The surface this nanobody covered on its target, a bacterial cytotoxin, was a short strand and the neighboring helices, where hydrophobic side chains lie among lysines and arginines. All structures and binding changes here came from computer prediction, not from the lab.

Target sequence: MASKDRIRRKLRVPEEVVALIRGCHPQLKRKIKAGLRHILTEPESGKSLKDELEGIKSYRISRFRIIYRISSKQIIDVVAVGPRKTIYEETYRIIKKESNP

Starting binder: QVQLQESGGGLVMTGGSLRLSCAVSGRTSDFFAMAWFRQAPGKEREFVSGMYLFLDLTYSADSVKDRFTISRDKTKNTVYLQMNSLKPEDTAVYYCAAGRIGRGGGGADPEDYDYWGQGTQVTVSS

Predicted structure:
Amino acid sequence: MASKDRIRRKLRVPEEVVALIRGCHPQLKRKIKAGLRHILTEPESGKSLKDELEGIKSYRISRFRIIYRISSKQIIDVVAVGPRKTIYEETYRIIKKESNP
Amino acid sequence: QVQLQESGGGLVMTGGSLRLSCAVSGRTSDFFAMAWFRQAPGKEREFVSGMYLFLDLTYSADSVKDRFTISRDKTKNTVYLQMNSLKPEDTAVYYCAAGRIGRGGGGADPEDYDYWGQGTQVTVSS
């Protein structure tokens, strides 16, 4: 029987998001990285979004959110990282752009 | 140009231990993940163990996770594979691989890795 650490999922993080995380204050940066590690091990832990953002999950880190999608059993795509206040509107714009390139 | 150089392979008895090294030349700041793969004669290349460098998170194939440990030395730009309790079925050429930021990288699929070493032979005798 495979253990809890069996499958490793591919994590895709856009270069812009990596740059944003690297530029964060050290304490916030560590929390965001810990959140990404948690999402990799427990992808269902984020809150499922509704309506126009259905199929997308939000992981809370203080006033910040990691917005991500489980694209397959083996692939997690980070969509955006940012402040709660603006992140859902930003996510909507990204998703709308993907649907209508 | 990024180059990966494996070392530490050789002949070892069943039950023995071996430590492989993968030295990285060039610019390592662009890597999201590094991993070890292996290929035995007549078999497909298979994932062994990897690390998300950006996250300092390790992962291993189920067949080796209780015997093999991946680690790194940030100051030497080197990734290691500690192999314990070796078995004849661990005999293979071991390859180091690295995936760039932006491509995603990480995971167990060889196609997700951009750079590969030439490999080092590990032979486990009875």
């Amino acid at each position: 029987m495979a253990s809890k650490d069996r499958i490793r999922r591919k994590l895709r993080v856009p270069e812009e998001v990596v740059a944003l995380i690297r530029g964060c204050h050290p304490q916030l940066k560590r929390k965001i990285k810990a959140g990404l590690r948690h999402i990799l091990t427990e992808p269902e832990s984020g809150k499922s979004l509704k309506d126009e953002l259905e199929g997308i999950k939000s992981y809370r880190i203080s006033r910040f959110r990691i917005i991500y999608r489980i694209s397959s059993k083996q692939i997690i795509d980070v969509v955006a990282v940012g402040p709660r206040k603006t992140i859902y509107e930003e996510t909507y714009r990204i998703i709308k752009k993907e649907s209508n390139p | 140009q990024v180059q990966l150089q494996e070392s530490g392979g050789g002949l070892v008895m069943t039950g023995g231990s071996l430590r492989l090294s993968c030295a990285v030349s060039g610019r390592t700041s662009d890597f999201f993940a590094m991993a070890w793969f292996r290929q035995a004669p007549g078999k497909e290349r298979e994932f062994v163990s990897g690390m998300y460098l950006f996250l300092d998170l390790t992962y291993s194939a189920d067949s080796v996770k209780d015997r093999f440990t991946i680690s790194r030395d940030k100051t030497k730009n080197t990734v290691y594979l500690q192999m314990n309790s070796l078995k004849p079925e661990d005999t293979a050429v071991y390859y180091c691989a690295a995936g760039r930021i932006g491509r995603g990288g990480g995971g167990a699929d060889p196609e997700d890795y951009d750079y590969w070493g030439q490999g080092t032979q590990v032979t486990v005798s009875s």

Numbering runs sequentially along each chain, not by an antibody scheme, and all substitutions are in the binder. At the start, CDR2 residues Phe54, Leu55 and Leu57 lay against the target's helices, while Tyr52 hydrogen-bonded to the backbone of target Arg9. In CDR3, Asp112 formed a salt bridge with target Lys10. Each variant was made from the working design, meaning the best so far.

Under Y52E, F54E, L55M and G104E, predicted affinity went down. The pose changed, and binder Glu54 formed salt bridges with target Lys33 and Arg37, but the packing of the old aromatic rings on target Val18, Ile21 and Leu40 was gone. Charge pairing apparently could not replace it.

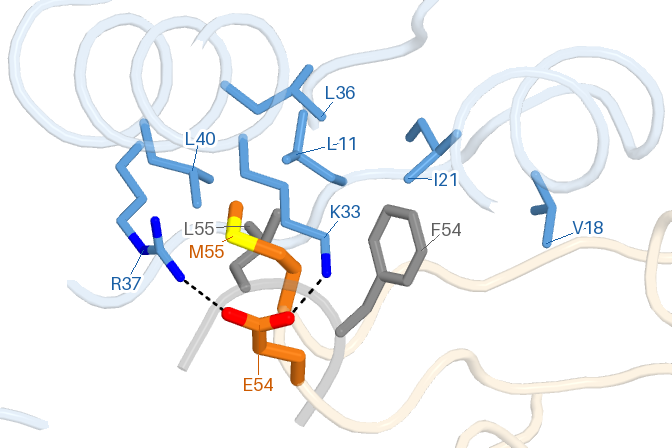
L55M and F54E near target Val18, Ile21, Lys33 and Arg37, with old side chains gray, new ones orange and target residues blue. The close-ups each come from a single predicted structure, whose polar contacts are dashed; some don't hold up in repeat predictions, and the text doesn't count them.

In silico, G102D lowered affinity sharply. Binder Gly102 had only grazed target Val13 and Glu15, and aspartate put a negative charge beside that glutamate, which was probably repulsive in this pose.

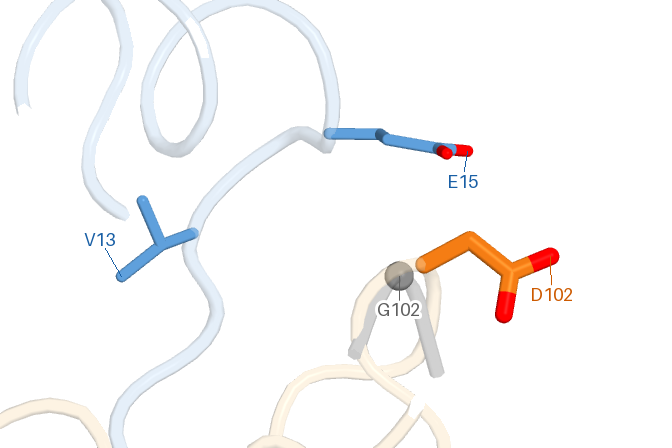
G102D beside target Val13 and Glu15.

With L55T, Y59K, G102E and R103Q swapped in, the nanobody ended up a much weaker predicted binder, with no reliable pose. Threonine offered less surface than leucine to target Lys33, Leu36 and Arg37, and binder position 102 was again acidic, so either could have contributed.

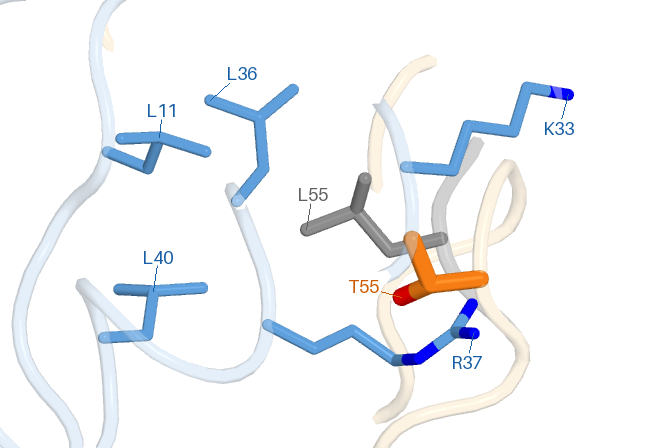
L55T overlaid on the earlier pose, near target Lys33, Leu36 and Arg37.

F54L with L55F was computed to be highly unfavorable for binding. The pair moved the ring away from the position facing target Val18 and Ile21. Overall hydrophobicity was unchanged, which suggests shape mattered, but the placement was too uncertain to show how.

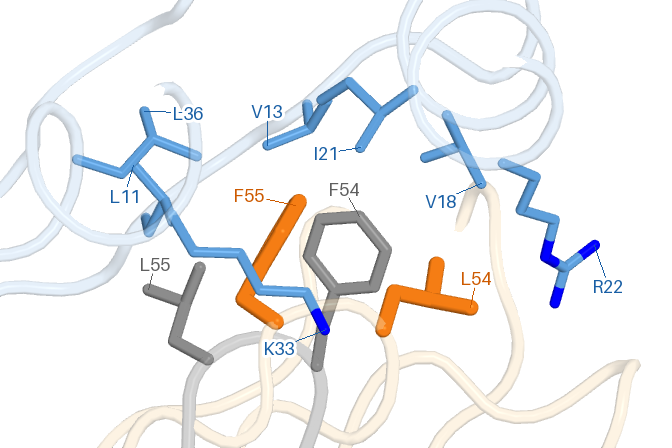
L55F and F54L with target Val18, Ile21, Lys33 and Leu36.

Modelled binding after L55F and G102D deteriorated badly, leaving no dependable complex. G102D had already done comparable harm alone, so this said little about the phenylalanine.

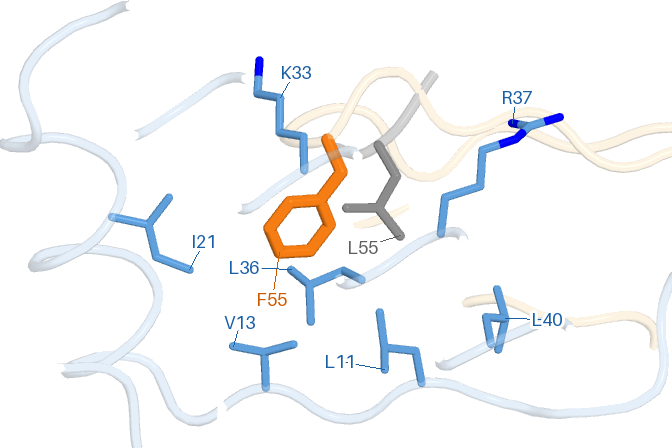
L55F with target Leu11, Leu36, Arg37 and Leu40.

Under G105E and G107E, expected affinity fell steeply. The glycines had skimmed the target from Arg8 to Leu11, a largely basic stretch that might seem to welcome acids, yet no clear pose emerged. Perhaps CDR3 needed glycine's small size or flexibility there.

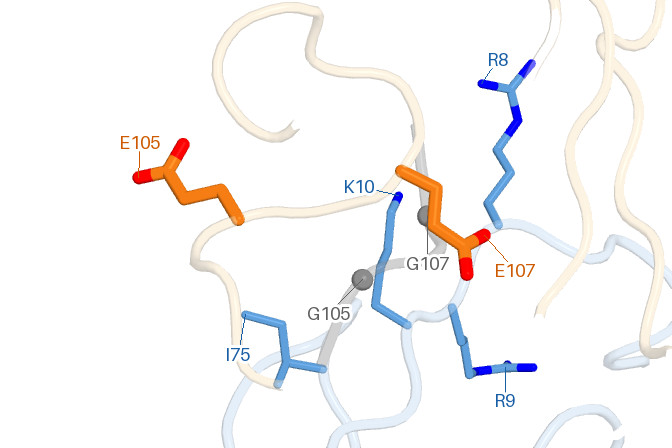
G107E and G105E near target Arg8, Arg9 and Lys10.

F54G was predicted to cut affinity severely, and the binder could no longer be placed with confidence. Glycine removed the ring that had rested on target Val18, Ile21 and Lys33, presumably leaving that hydrophobic patch uncovered.

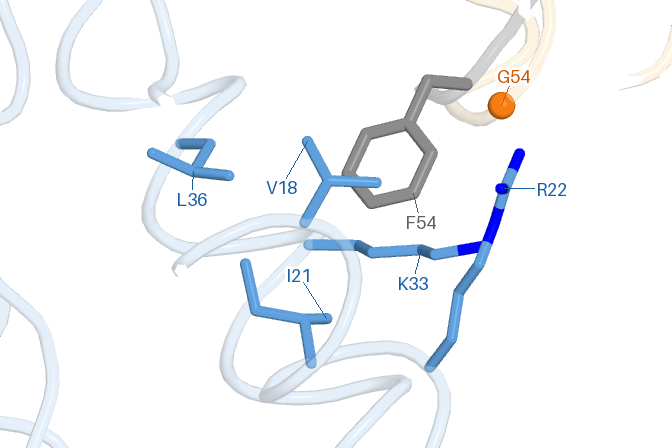
F54G overlaid on the earlier pose, near target Val18, Ile21 and Lys33.

Swapping in L55M, L57Y, G107Q and D112Y gave a far weaker binder in the prediction, without a settled pose. D112Y removed the charge that paired with target Lys10, but both leucines touching target Arg37 changed too, so the cause was not isolated.

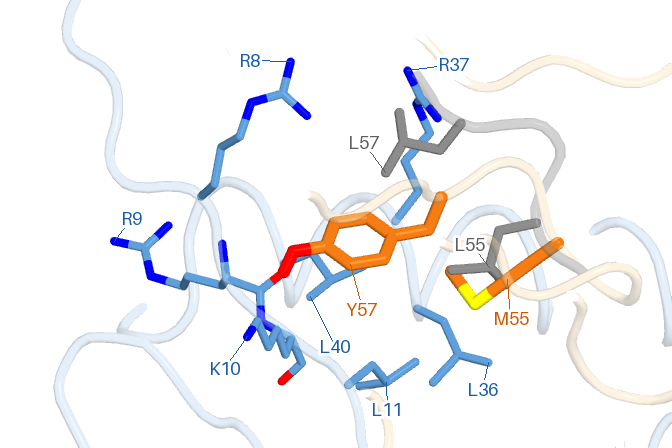
L55M and L57Y with target Leu36, Arg37 and Leu40.

Together, Y52F, F54G, Y59W and G107A were strongly unfavorable for modelled binding and gave no trustworthy pose. F54G alone could account for that, though Y52F also deleted the hydroxyl available to the backbone of target Arg9.

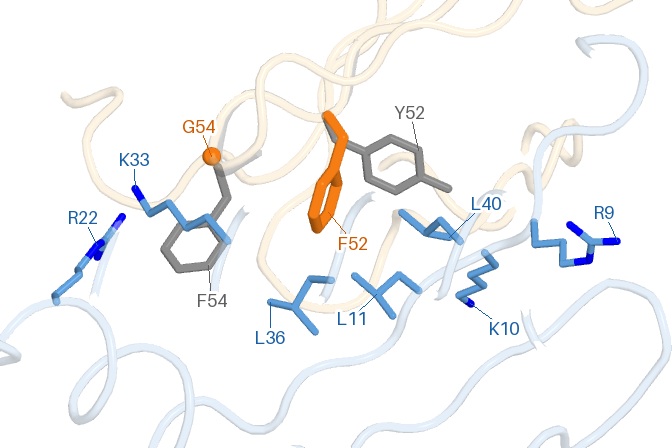
F54G and Y52F overlaid on the earlier pose, near target Arg9, Lys33 and Leu40.

Predicted binding after F54L and L55I remained comparable. Binder Leu54 still covered target Val18 and Ile21, and binder Ile55 kept the contacts with target Lys33, Leu36 and Arg37. A ring at position 54 was evidently dispensable here, but the starting sequence stayed the working design.

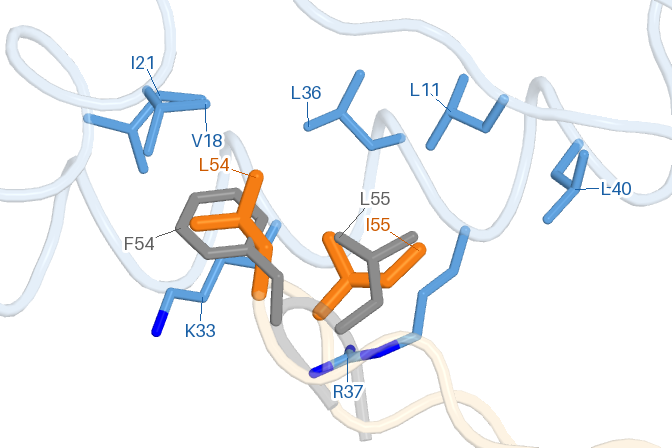
L55I and F54L with target Val18, Ile21, Leu36 and Arg37.

Under F32Y and F54L, computed affinity dropped a long way. Binder Phe32 had lain against target Leu11 and Val13, and tyrosine added a polar hydroxyl to that ring. With the pose unresolved, the contacts could not explain the loss.

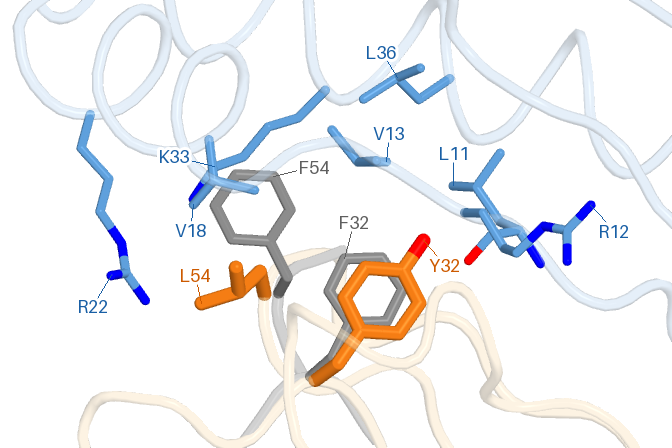
F54L and F32Y overlaid on the earlier pose, near target Leu11, Val13 and Val18.

In silico, A33V with Y52N lowered affinity. Binder position 33 made no consistent contact before or after, while the short Asn52 lost both the hydrogen bond to target Arg9 and the packing on target Leu40, making it the likelier cause.

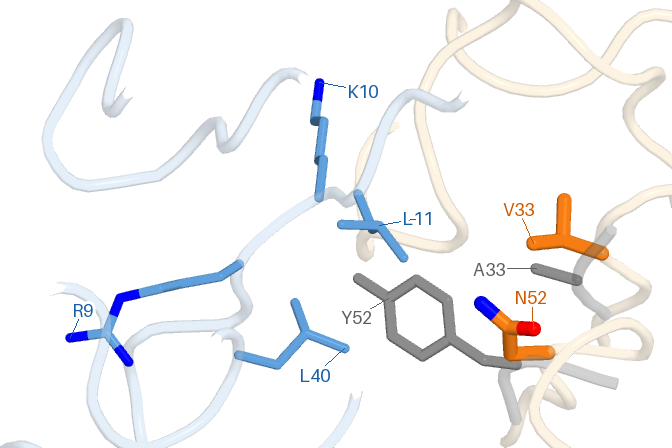
Y52N and A33V with target Arg9, Leu11 and Leu40.

With L55F and L57Y swapped in, the nanobody ended up a stronger predicted binder, and this became the working design. Binder Phe55 kept leucine's contacts and also reached target Leu11 and Leu40, while binder Tyr57 extended along the target helix from Arg37 to Leu40 and Thr41. The hydrogen bond from binder Tyr52 moved to the backbone of target Leu11. The larger rings plausibly covered the helix more fully, though neither was tested alone.

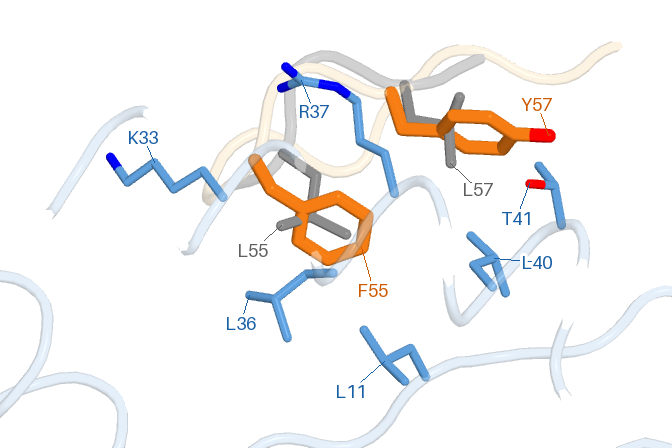
L55F and L57Y with target Leu11, Arg37, Leu40 and Thr41.

The set F32D, F54K, F55Q and G102H was very unfavorable for predicted binding, yielding no credible pose. Polar or charged groups replaced the rings that had covered target Val13, Val18, Leu36 and Leu40, probably dismantling the hydrophobic center of the interface.

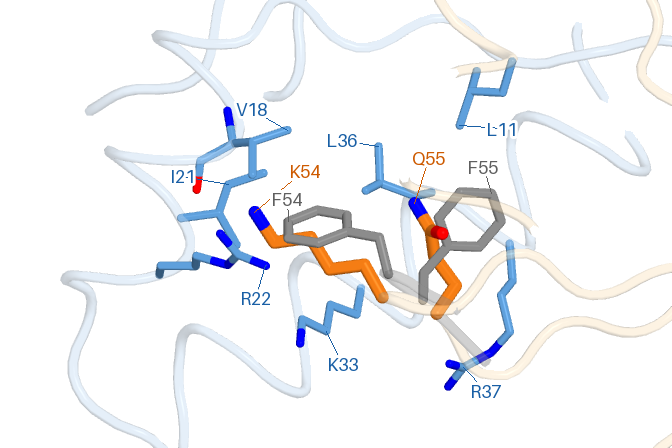
F55Q and F54K overlaid on the earlier pose, near target Val18, Lys33 and Leu36.

Computed binding after G102D, now made in the new working design, deteriorated heavily. The pose was uncertain, but the glycine had still been next to target Glu15, so repulsion remained a reasonable guess.

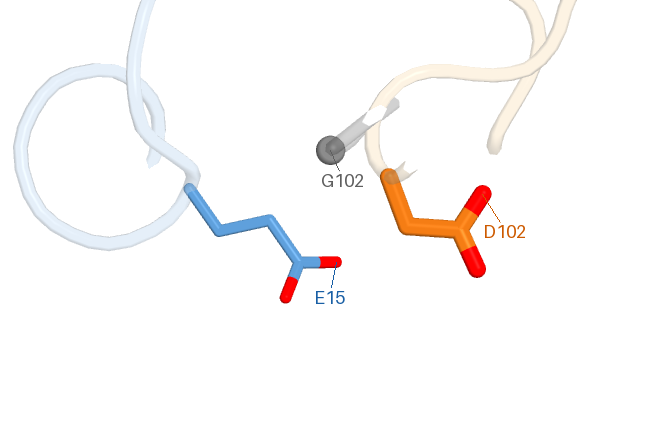
G102D beside target Glu15.

Under Y57W, G102Y, G104W and A108Y, predicted affinity plunged and no firm pose was found. Three small CDR3 residues became bulky, including the alanine against target Arg8, and the ring beside target Thr41 grew. Crowding was possible at any of these sites.

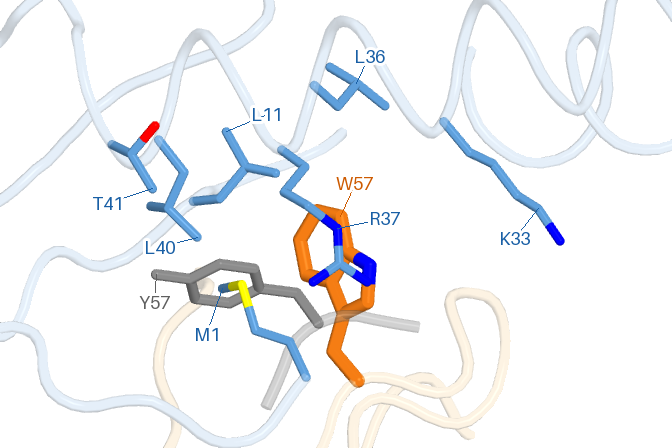
Y57W with target Arg37, Leu40 and Thr41.

F32Y alone was predicted to raise affinity, and it joined the working design. The ring stayed on target Val13 and gained a hydrogen bond to the backbone of target Leu11, the likely source of the benefit. The same substitution had fared badly alongside F54L in the starting design.

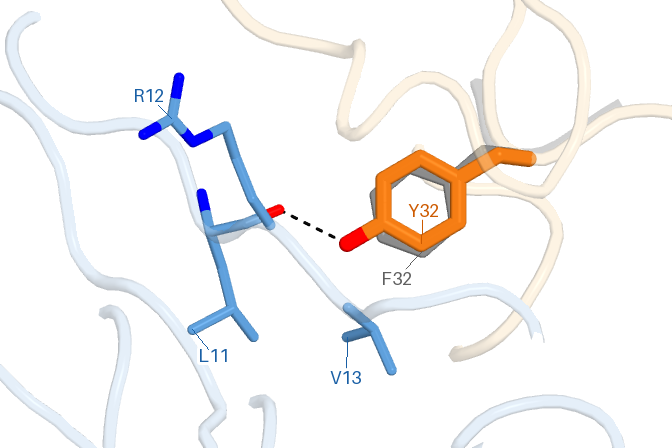
F32Y with target Leu11, Arg12 and Val13.

Swapping in F31N, F54L, G102D and D109G produced a stronger binder in the model, and all four were carried forward. The pose shifted. Binder Leu54 reached target Val13 as well as Val18, Ile21 and Leu36, binder Asn31 brushed target Glu15 and Val18, and position 109 lost its faint contact with target Lys10. Binder Tyr32 gave up its contacts, and binder Ser29 its hydrogen bond to target Arg22.

Binder Asp102 now rested on target Pro14, still close to Glu15, but binder Arg100 formed a salt bridge with that glutamate. This may have offset the repulsion, although no single substitution could be credited.

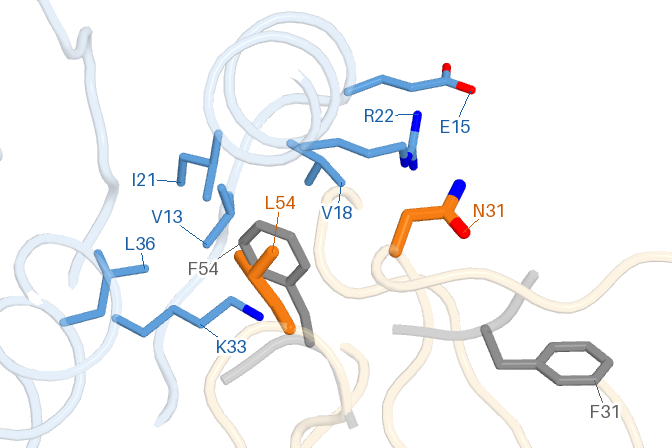
F54L and F31N with target Val13, Glu15, Val18 and Ile21.

Y57R with I101S was deeply unfavorable for expected binding and left the pose undefined. Arginine brought a positive charge to where tyrosine had lain on target Arg37, and serine removed the hydrophobic side chain on target Val13. Either might have been responsible.

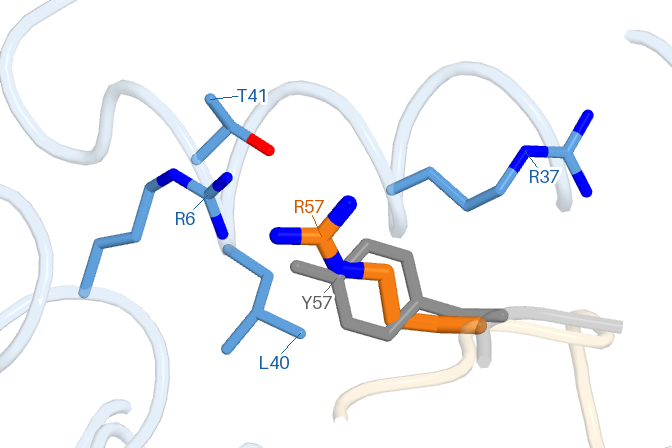
Y57R with target Arg37, Leu40 and Thr41.

The best design overall carried F31N, F32Y, F54L, L55F, L57Y, G102D and D109G. It was predicted to bind far better than the start, with a confidently modelled interface.

Final binder: QVQLQESGGGLVMTGGSLRLSCAVSGRTSDNYAMAWFRQAPGKEREFVSGMYLLFDYTYSADSVKDRFTISRDKTKNTVYLQMNSLKPEDTAVYYCAAGRIDRGGGGAGPEDYDYWGQGTQVTVSS

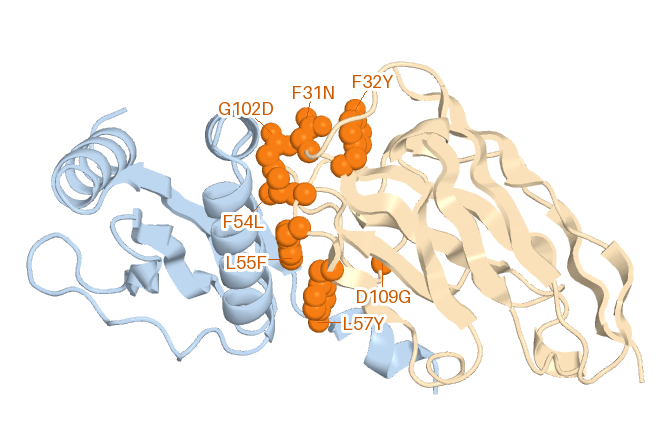
The whole final complex, with the target pale blue, the binder pale orange and side chains that differ from the start as orange spheres.

For this target, the predictions favored a hydrophobic CDR2. That meant tyrosine at binder position 52 to hydrogen-bond with the target backbone, leucine or phenylalanine at 54 over target Val18 and Ile21, and the binder pair Phe55 and Tyr57 along the target helix from Lys33 to Thr41. Around that center, binder Ile101 met target Val13 through both backbone and side chain, while binder Arg100 and Asp112 paired with target Glu15 and Lys10, respectively.

The predictions disfavored glycine at 54, along with combinations that made the CDR2 contact residues small or charged, or loaded the CDR3 glycines with acids or large rings. Aspartate at 102 was tolerated only in the shifted pose, where an arginine engaged target Glu15. Context mattered elsewhere too: F54L with either L55F or F32Y did poorly in the starting design, yet the most favored binder contained all three.